The target is a UspA domain-containing protein from Candidatus Nitrosotalea sinensis.

Target sequence: MMMNRKYKNILVPYDGSKHSQKALGMAVDIGSMFGSTLYVVNVADLSTVSPPGWNLSQGTRKTISQITKSVKNTSELQLKKIHEKYRDSGVSMKEFVLEGNTVDKLLKFAQDKEIDFIIIGSRAYLESQK

Starting binder sequence: PKIEFFVPDQKILEAIAYMIRGLDWKITAYVEDDGIDVVLDVKSEEDLEKAIKVLNIMRGYLKGGYRVN

In silico complex, binder last:
């Protein structure tokens, strides 16, 4: 092979913020330029609902699981609206909602999808998720 | 090794991404209010040298040059 095609898979973490919306718009432009697939990913951060290090009763775990599922469903609806917004852009867009630690899940996702270009709204987003 | 630089608009990032598309690297772009903070993660010394040549050609379009970490 003379050269592998680059930027085939672009990762766009998305949380609905002003910066993530701006990042998504830029990713659409770049993805159109290179013929990329955009992976628009929301990570549902569970730390507020189930803080690390707590021993939780079985009843409390069930309640937290139900809350987590509701948050995920809401995020999925948000991402469907994004998909519809850009459906006429000519760019291939796939949406995912993940659950857990944001940095860990994004790194694993990037490895699994062979991401070589990540476009993120603001450094502050990742700093807040550490 | 990583190269960090800042560009004032997305057209400059697009040009750099196009120019280095043949190297073995990963790009992370942080979209800020006043431009784009770019981190280029280059796996080999040979590709690092090639990326630096591109950034030197583009130096006038970078705010504050670039850093190699």
């Amino acid at each position: 092979m003379m050269m592998n095609r680059k930027y085939k898979n672009i990762l766009v973490p998305y949380d609905g913020s002003k910066h993530s919306q701006k990042a998504l718009g830029m990713a659409v432009d770049i993805g159109s330029m290179f013929g990329s697939t955009l992976y628009v990913v929301n990570v549902a951060d569970l730390s507020t609902v189930s803080p690390p290090g707590w021993n939780l009763s079985q009843g409390t775990r069930k309640t937290i699981s139900q809350i987590t599922k509701s948050v995920k469903n809401t995020s999925e609806l948000q991402l469907k609206k994004i998909h519809e917004k850009y459906r006429d852009s000519g760019v291939s867009m796939k949406e995912f909602v993940l659950e857990g630690n944001t940095v860990d899940k994004l790194l694993k996702f990037a490895q699994d999808k062979e991401i070589d270009f990540i476009i993120i709204g603001s450094r502050a987003y990742l700093e807040s998720q550490k | 090794p990583k190269i960090e630089f800042f560009v004032p608009d997305q057209k400059i990032l697009e040009a750099i991404a196009y120019m280095i598309r043949g190297l073995d690297w990963k790009i992370t772009a942080y979209v800020e209010d006043d431009g784009i903070d770019v981190v280029l993660d280059v796996k080999s010394e040979e590709d690092l040298e090639k990326a630096i040549k591109v950034l030197n050609i583009m130096r006038g379009y970078l705010k504050g040059g670039y850093r190699v970490n």

All structures and binding effects described here are computed predictions rather than measurements.

## Trial 1

The binder receives I27H and T28M. I27 packs against target Y7 and F117 and makes backbone hydrogen bonds with target D116 and I118, while T28 rests on target I118. The variant is predicted to bind far worse, with no reliable pose. A polar histidine may suit the aromatic patch poorly, though T28M could share the blame.

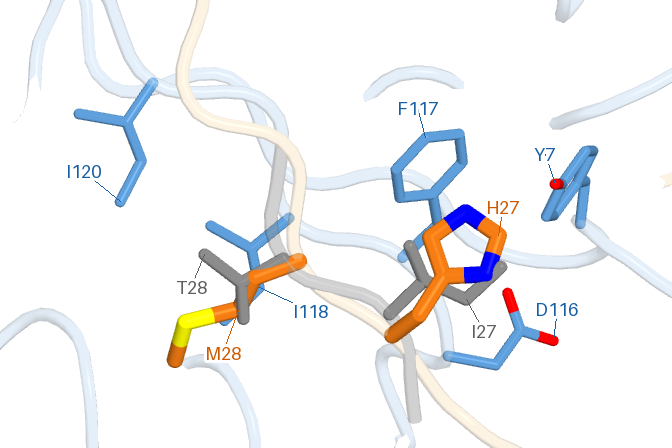
I27H and T28M near target Y7, F117 and I118, with old side chains gray, new ones orange and target residues blue. Only one of the repeated predictions is pictured each time, with dashes for its possible hydrogen bonds; some don't hold up in repeat predictions, and the text doesn't count them.

## Trial 2

Y18L and Y30D replace two binder tyrosines, the first lying against target M33 and F34, the second against target I120, S122, R123 and L126. The modelled interface deteriorates sharply, and no convincing pose emerges. Aspartate probably cannot replace a ring on that partly hydrophobic surface.

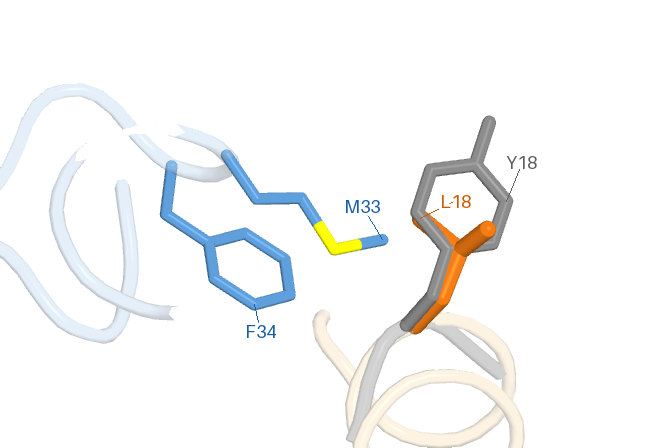
Y18L beside target M33 and F34, overlaid on the earlier pose.

## Trial 3

Next come W25M, A29Y and Y30Q. Binder W25 contacts target K6 and Y7, A29 pairs its backbone with target I118 and I120, and Y30 covers the target patch around L126. The combination is predicted to destabilize the complex greatly, leaving its arrangement uncertain. Tyrosine at 29 may crowd the paired strands, and glutamine at 30 gives up aromatic packing.

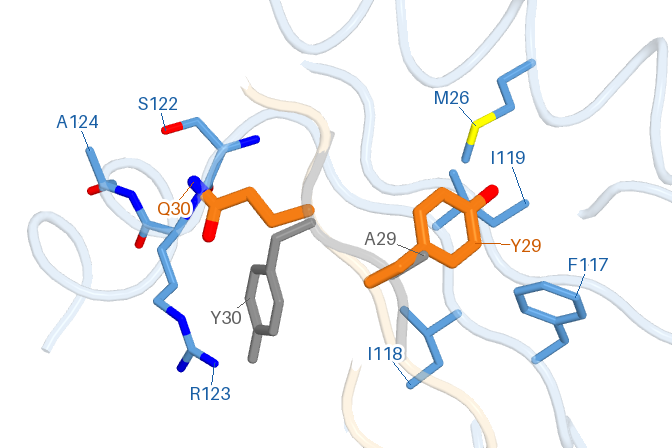
A29Y and Y30Q near target F117, I119 and R123, overlaid on the earlier pose.

## Trial 4

This trial combines L13E, W25I and E32P. Binder L13 grazes target M26, I30 and F117, W25 lies on target K6 and Y7, and E32 hydrogen-bonds to target K22, S122 and R123. The mutations are predicted to impair binding. The pose shifts, E13 meets target M33, I25 loses the tryptophan's packing, and P32 keeps only the K22 bond. Lost hydrogen bonds and a charge near hydrophobic residues are both plausible costs.

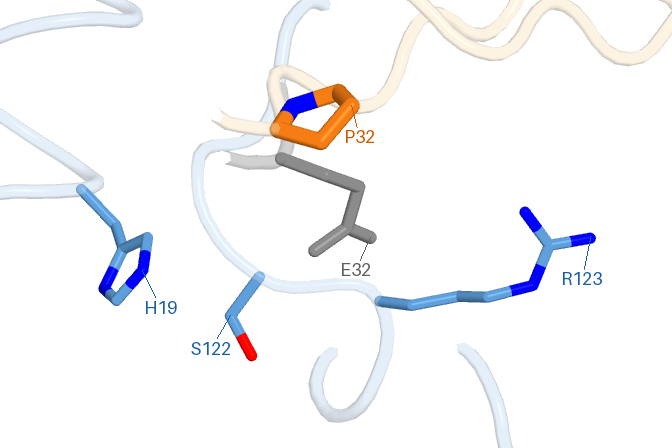
E32P near target H19, S122 and R123.

## Trial 5

A29V, E32Q and D33H alter binder residues that hydrogen-bond to the target: A29 to the I118 and I120 backbone, E32 to K22, S122 and R123, and D33 to H19. The design is predicted to bind worse. V29 adds packing on target F117 and I119, but Q32 and H33 lose their predecessors' hydrogen bonds, which likely outweighs the gain.

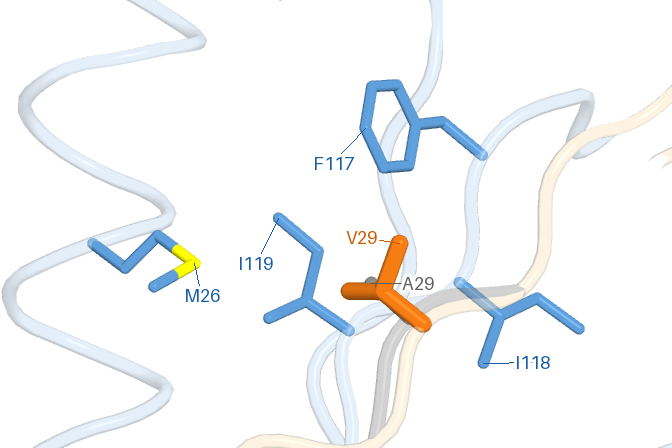
A29V near target M26, F117 and I119.

## Trial 6

The mutations are L13F, D33F and I36V. Binder L13 only brushes target M26, I30 and F117, D33 bonds to target H19, and I36 touches target M26. The modelled interface deteriorates. F13 packs against all three neighbours, V36 still reaches M26, and F33 lies on target K18 and H19. Losing the H19 hydrogen bond, along with the salt bridge from binder E4 to target R123, may explain the decline.

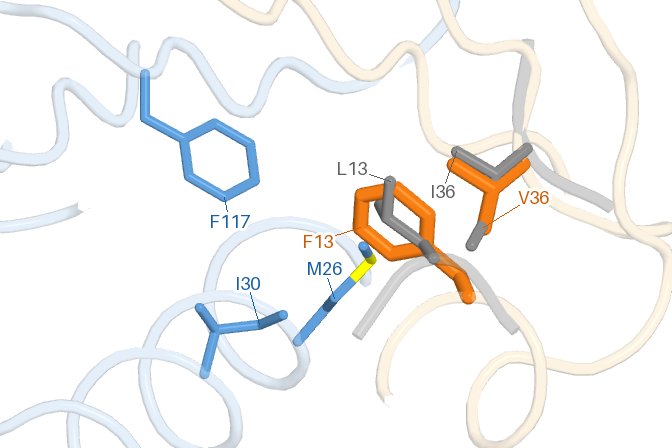
L13F and I36V near target M26, I30 and F117.

## Trial 7

L13F now comes with I20F and I27V. Binder L13 skims the target patch around I30, I20 grazes target Y7, and I27 packs on target Y7 and F117. This set is predicted to impair binding. F13 again gains packing and F20 adds little, while the shorter V27 no longer packs on Y7, a possible cause.

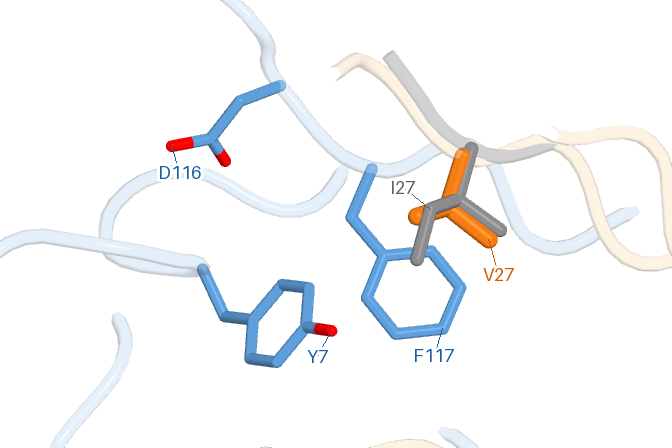
I27V near target Y7, D116 and F117.

## Trial 8

The binder takes R21A, W25Y and V39R. R21 lightly touches target N4, K6 and Y7, W25 packs on K6 and Y7, and V39 grazes target R123. The changes are predicted to destabilize the complex. Y25 preserves the tryptophan's contacts and A21 meets K6, but R39 finds no steady partner. Its positive charge may disfavor R123, whose salt bridge with binder E4 disappears.

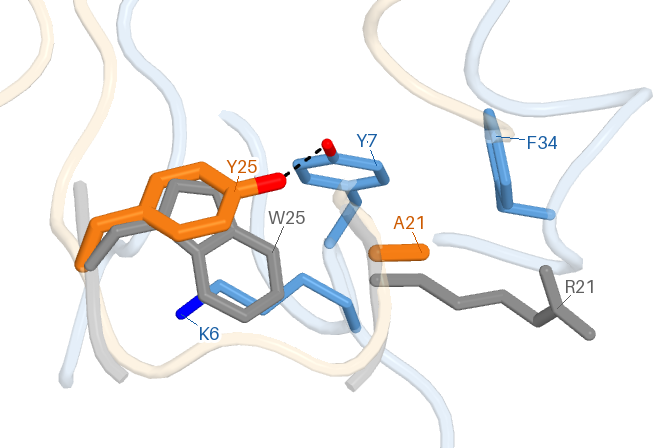
W25Y and R21A near target K6, Y7 and F34.

## Trial 9

L13R, Y18R and E32D are tried together. Binder L13 sits near target M26, I30 and F117, Y18 packs on target M33 and F34, and E32 bonds to target K22, S122 and R123. Predicted binding is far worse, and no dependable pose is found. Two arginines probably suit the hydrophobic face badly, and aspartate may be too short for the glutamate's bonds.

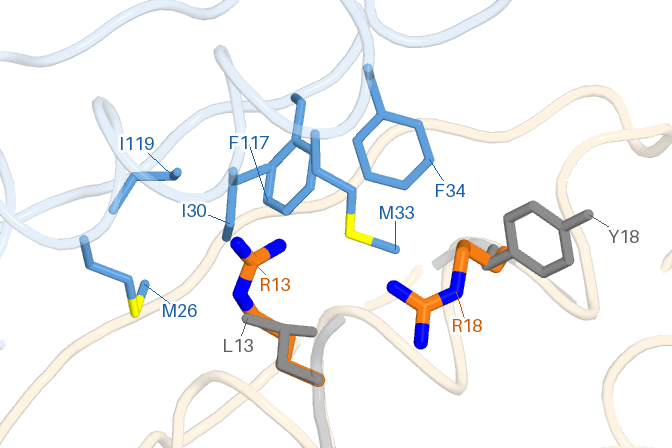
Y18R and L13R near target I30, M33 and F34, overlaid on the earlier pose.

## Trial 10

This variant carries A17L, Y18L and V31A. Binder A17 touches target Y7 and F34, Y18 touches target M33 and F34, and V31 packs on target K22, A23 and M26. The modelled interface improves, making this the best design so far.

L17 keeps the alanine's contacts and extends to target I30 and F117, while L18 retains both partners. A31 loses target M26 and a backbone bond to target S122. Fuller hydrophobic packing at 17 is the likeliest benefit, though it is not tested alone. The tolerance of Y18L here points to Y30D as the problem in trial 2.

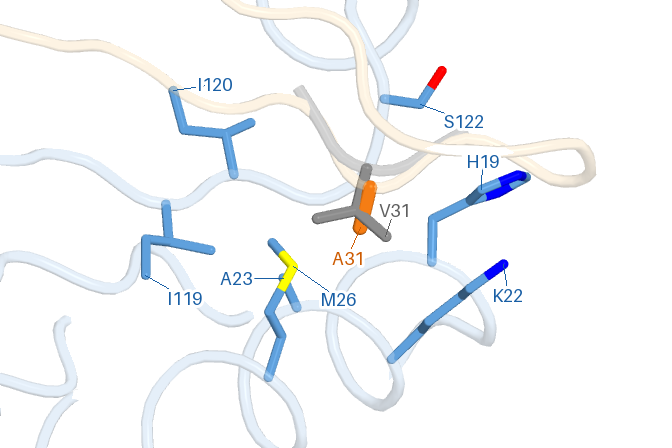
V31A near target K22, A23, M26 and I120.

## Trial 11

W25M and Y30F go onto the trial 10 design, where binder W25 packs on target K6 and Y7, and Y30 on target I120, S122, R123 and L126. The pair is predicted to improve binding, and both mutations are kept. F30 holds the same partners, so the hydroxyl seems dispensable. M25 retains only a backbone bond to K6, while binder I27 regains packing on Y7 that it lost in trial 10. These contacts do not clearly explain the gain.

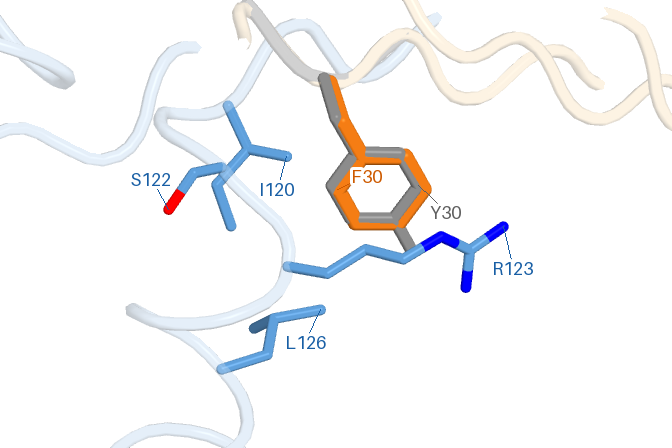
Y30F against target I120, S122, R123 and L126.

## Trial 12

I20T, R21A and L23H change the end of the binder's first helix and the following loop. I20 grazes target Y7, R21 now packs on it, and L23 brushes target K6. The variant is predicted to bind worse than the best design so far. T20 gains hydrogen bonds to Y7 and H23 remains peripheral, but A21 gives up the packing. Both variants with R21A decline, suggesting that the long side chain may help.

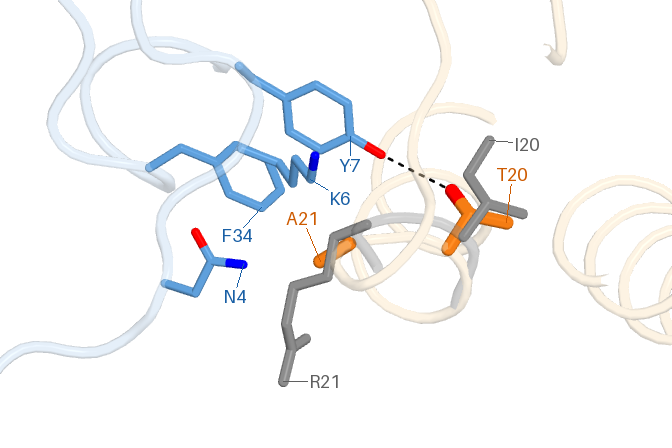
R21A and I20T near target K6, Y7 and F34.

## Trial 13

Here the mutations are E4Y, F30D and A31F. Binder E4 forms a salt bridge with target R123, F30 covers the target patch around L126, and A31 fits against target K22 and A23. They are predicted to destabilize the complex severely. Y4 has no steady contact, and D30 packs only on L126, although it bonds to the target S122 backbone. F31 reaches target M26, but binder E32 loses two hydrogen bonds. Losing the ring at 30 is again a likely contributor.

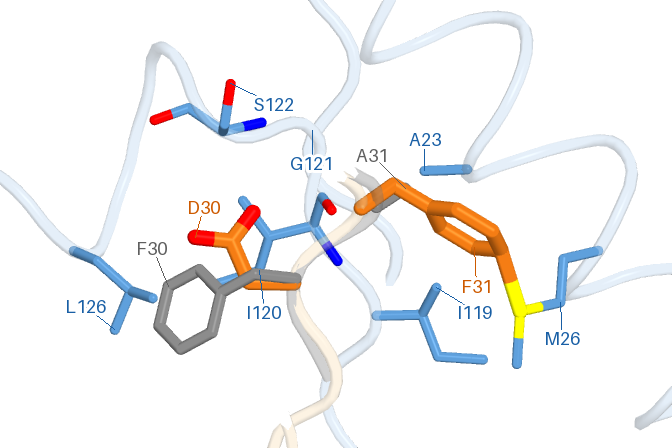
A31F and F30D near target A23, M26, I120 and L126.

## Trial 14

The binder receives G22N, V42I and I57K. G22 just brushes target N4, and the other two have no steady target contact. The design is predicted to bind better and becomes the best design so far. N22 grazes target K6, while I42 and K57 still make no lasting contact. The interface offers no clear explanation, and an effect on the binder's own fold is possible.

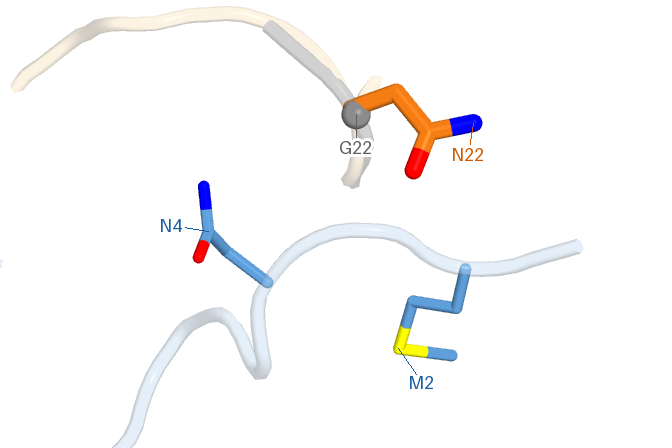
G22N near target M2 and N4.

## Trial 15

L17I, E32A and D37V are made on the trial 14 design. Binder L17 packs among target Y7, I30, F34 and F117, E32 bonds to target K22, S122 and R123, and D37 forms a salt bridge with R123. The modelled interface deteriorates. I17 keeps the leucine's partners, but A32 holds only the K22 bond, and V37 moves to target Y125. R123 loses its bridges to both binder D37 and E4, so the missing acids are the probable cause.

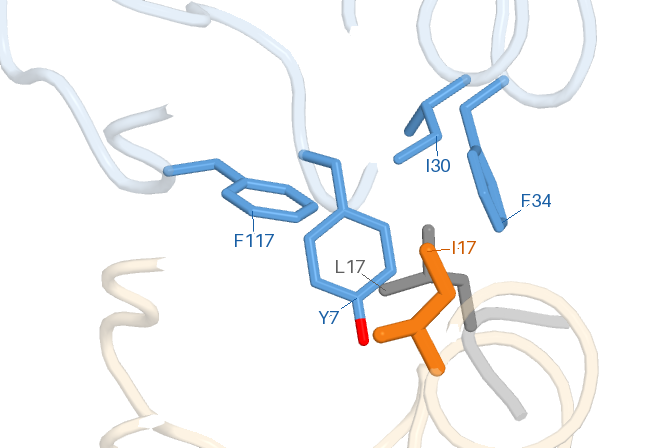
L17I among target Y7, I30, F34 and F117.

## Trial 16

This trial brings L13F, T28I and D33Q. Binder L13 lightly touches target M26 and I30, T28 skims target I118 and I120, and D33 bonds to target H19. Predicted binding is about unchanged, and the mutations are not kept. F13 packs on target M26, I30 and F117, I28 stays marginal, and Q33 trades H19 for a backbone hydrogen bond with target K22. Binder E32 loses its bond to target S122, so gains and losses may cancel.

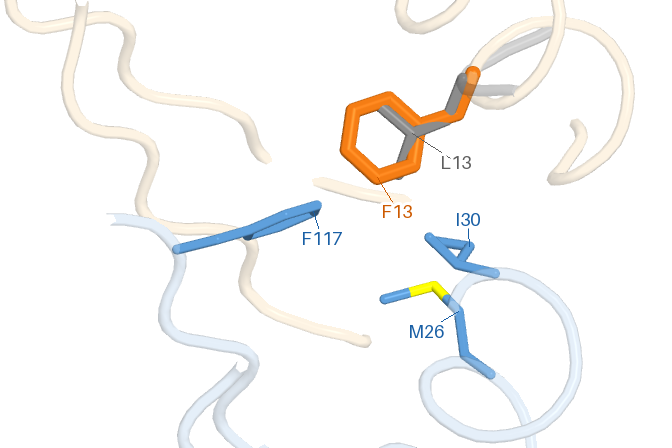
L13F near target M26, I30 and F117.

## What this target wants

The best design overall comes from trial 14 and is predicted to bind far better than the start. It carries A17L, Y18L, G22N, W25M, Y30F, V31A, V42I and I57K.

Final binder sequence: PKIEFFVPDQKILEAILLMIRNLDMKITAFAEDDGIDVVLDIKSEEDLEKAIKVLNKMRGYLKGGYRVN

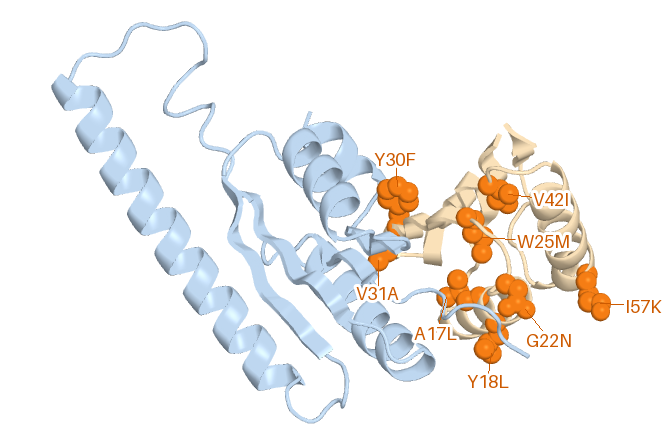
The whole final complex, with the target pale blue, the binder pale orange and the changed side chains as orange spheres.

Because mutations always come in groups, preferences at single positions are inferences. The predictions favor a binder strand, residues 27 to 31, whose backbone pairs with target D116, I118 and I120. Along it they favor isoleucine at 27 against target Y7 and F117, small side chains at 29 and 31, and an aromatic ring at 30 over target I120 and L126.

On the binder's helix, the predictions favor leucines at 17 and 18, covering the hydrophobic patch of target Y7, I30, M33, F34 and F117, with R21 resting on Y7 nearby. At the polar edge they favor acids: binder E4 and D37 for target R123, E32 for target S122 and the R123 backbone, and D33 for target H19.

The predictions disfavor charges at binder positions 13 and 18, a polar replacement for the ring at 30, and giving up the acidic contacts for extra packing. More bulk is not enough by itself, as phenylalanine at 13 adds contacts each time without yielding a better design.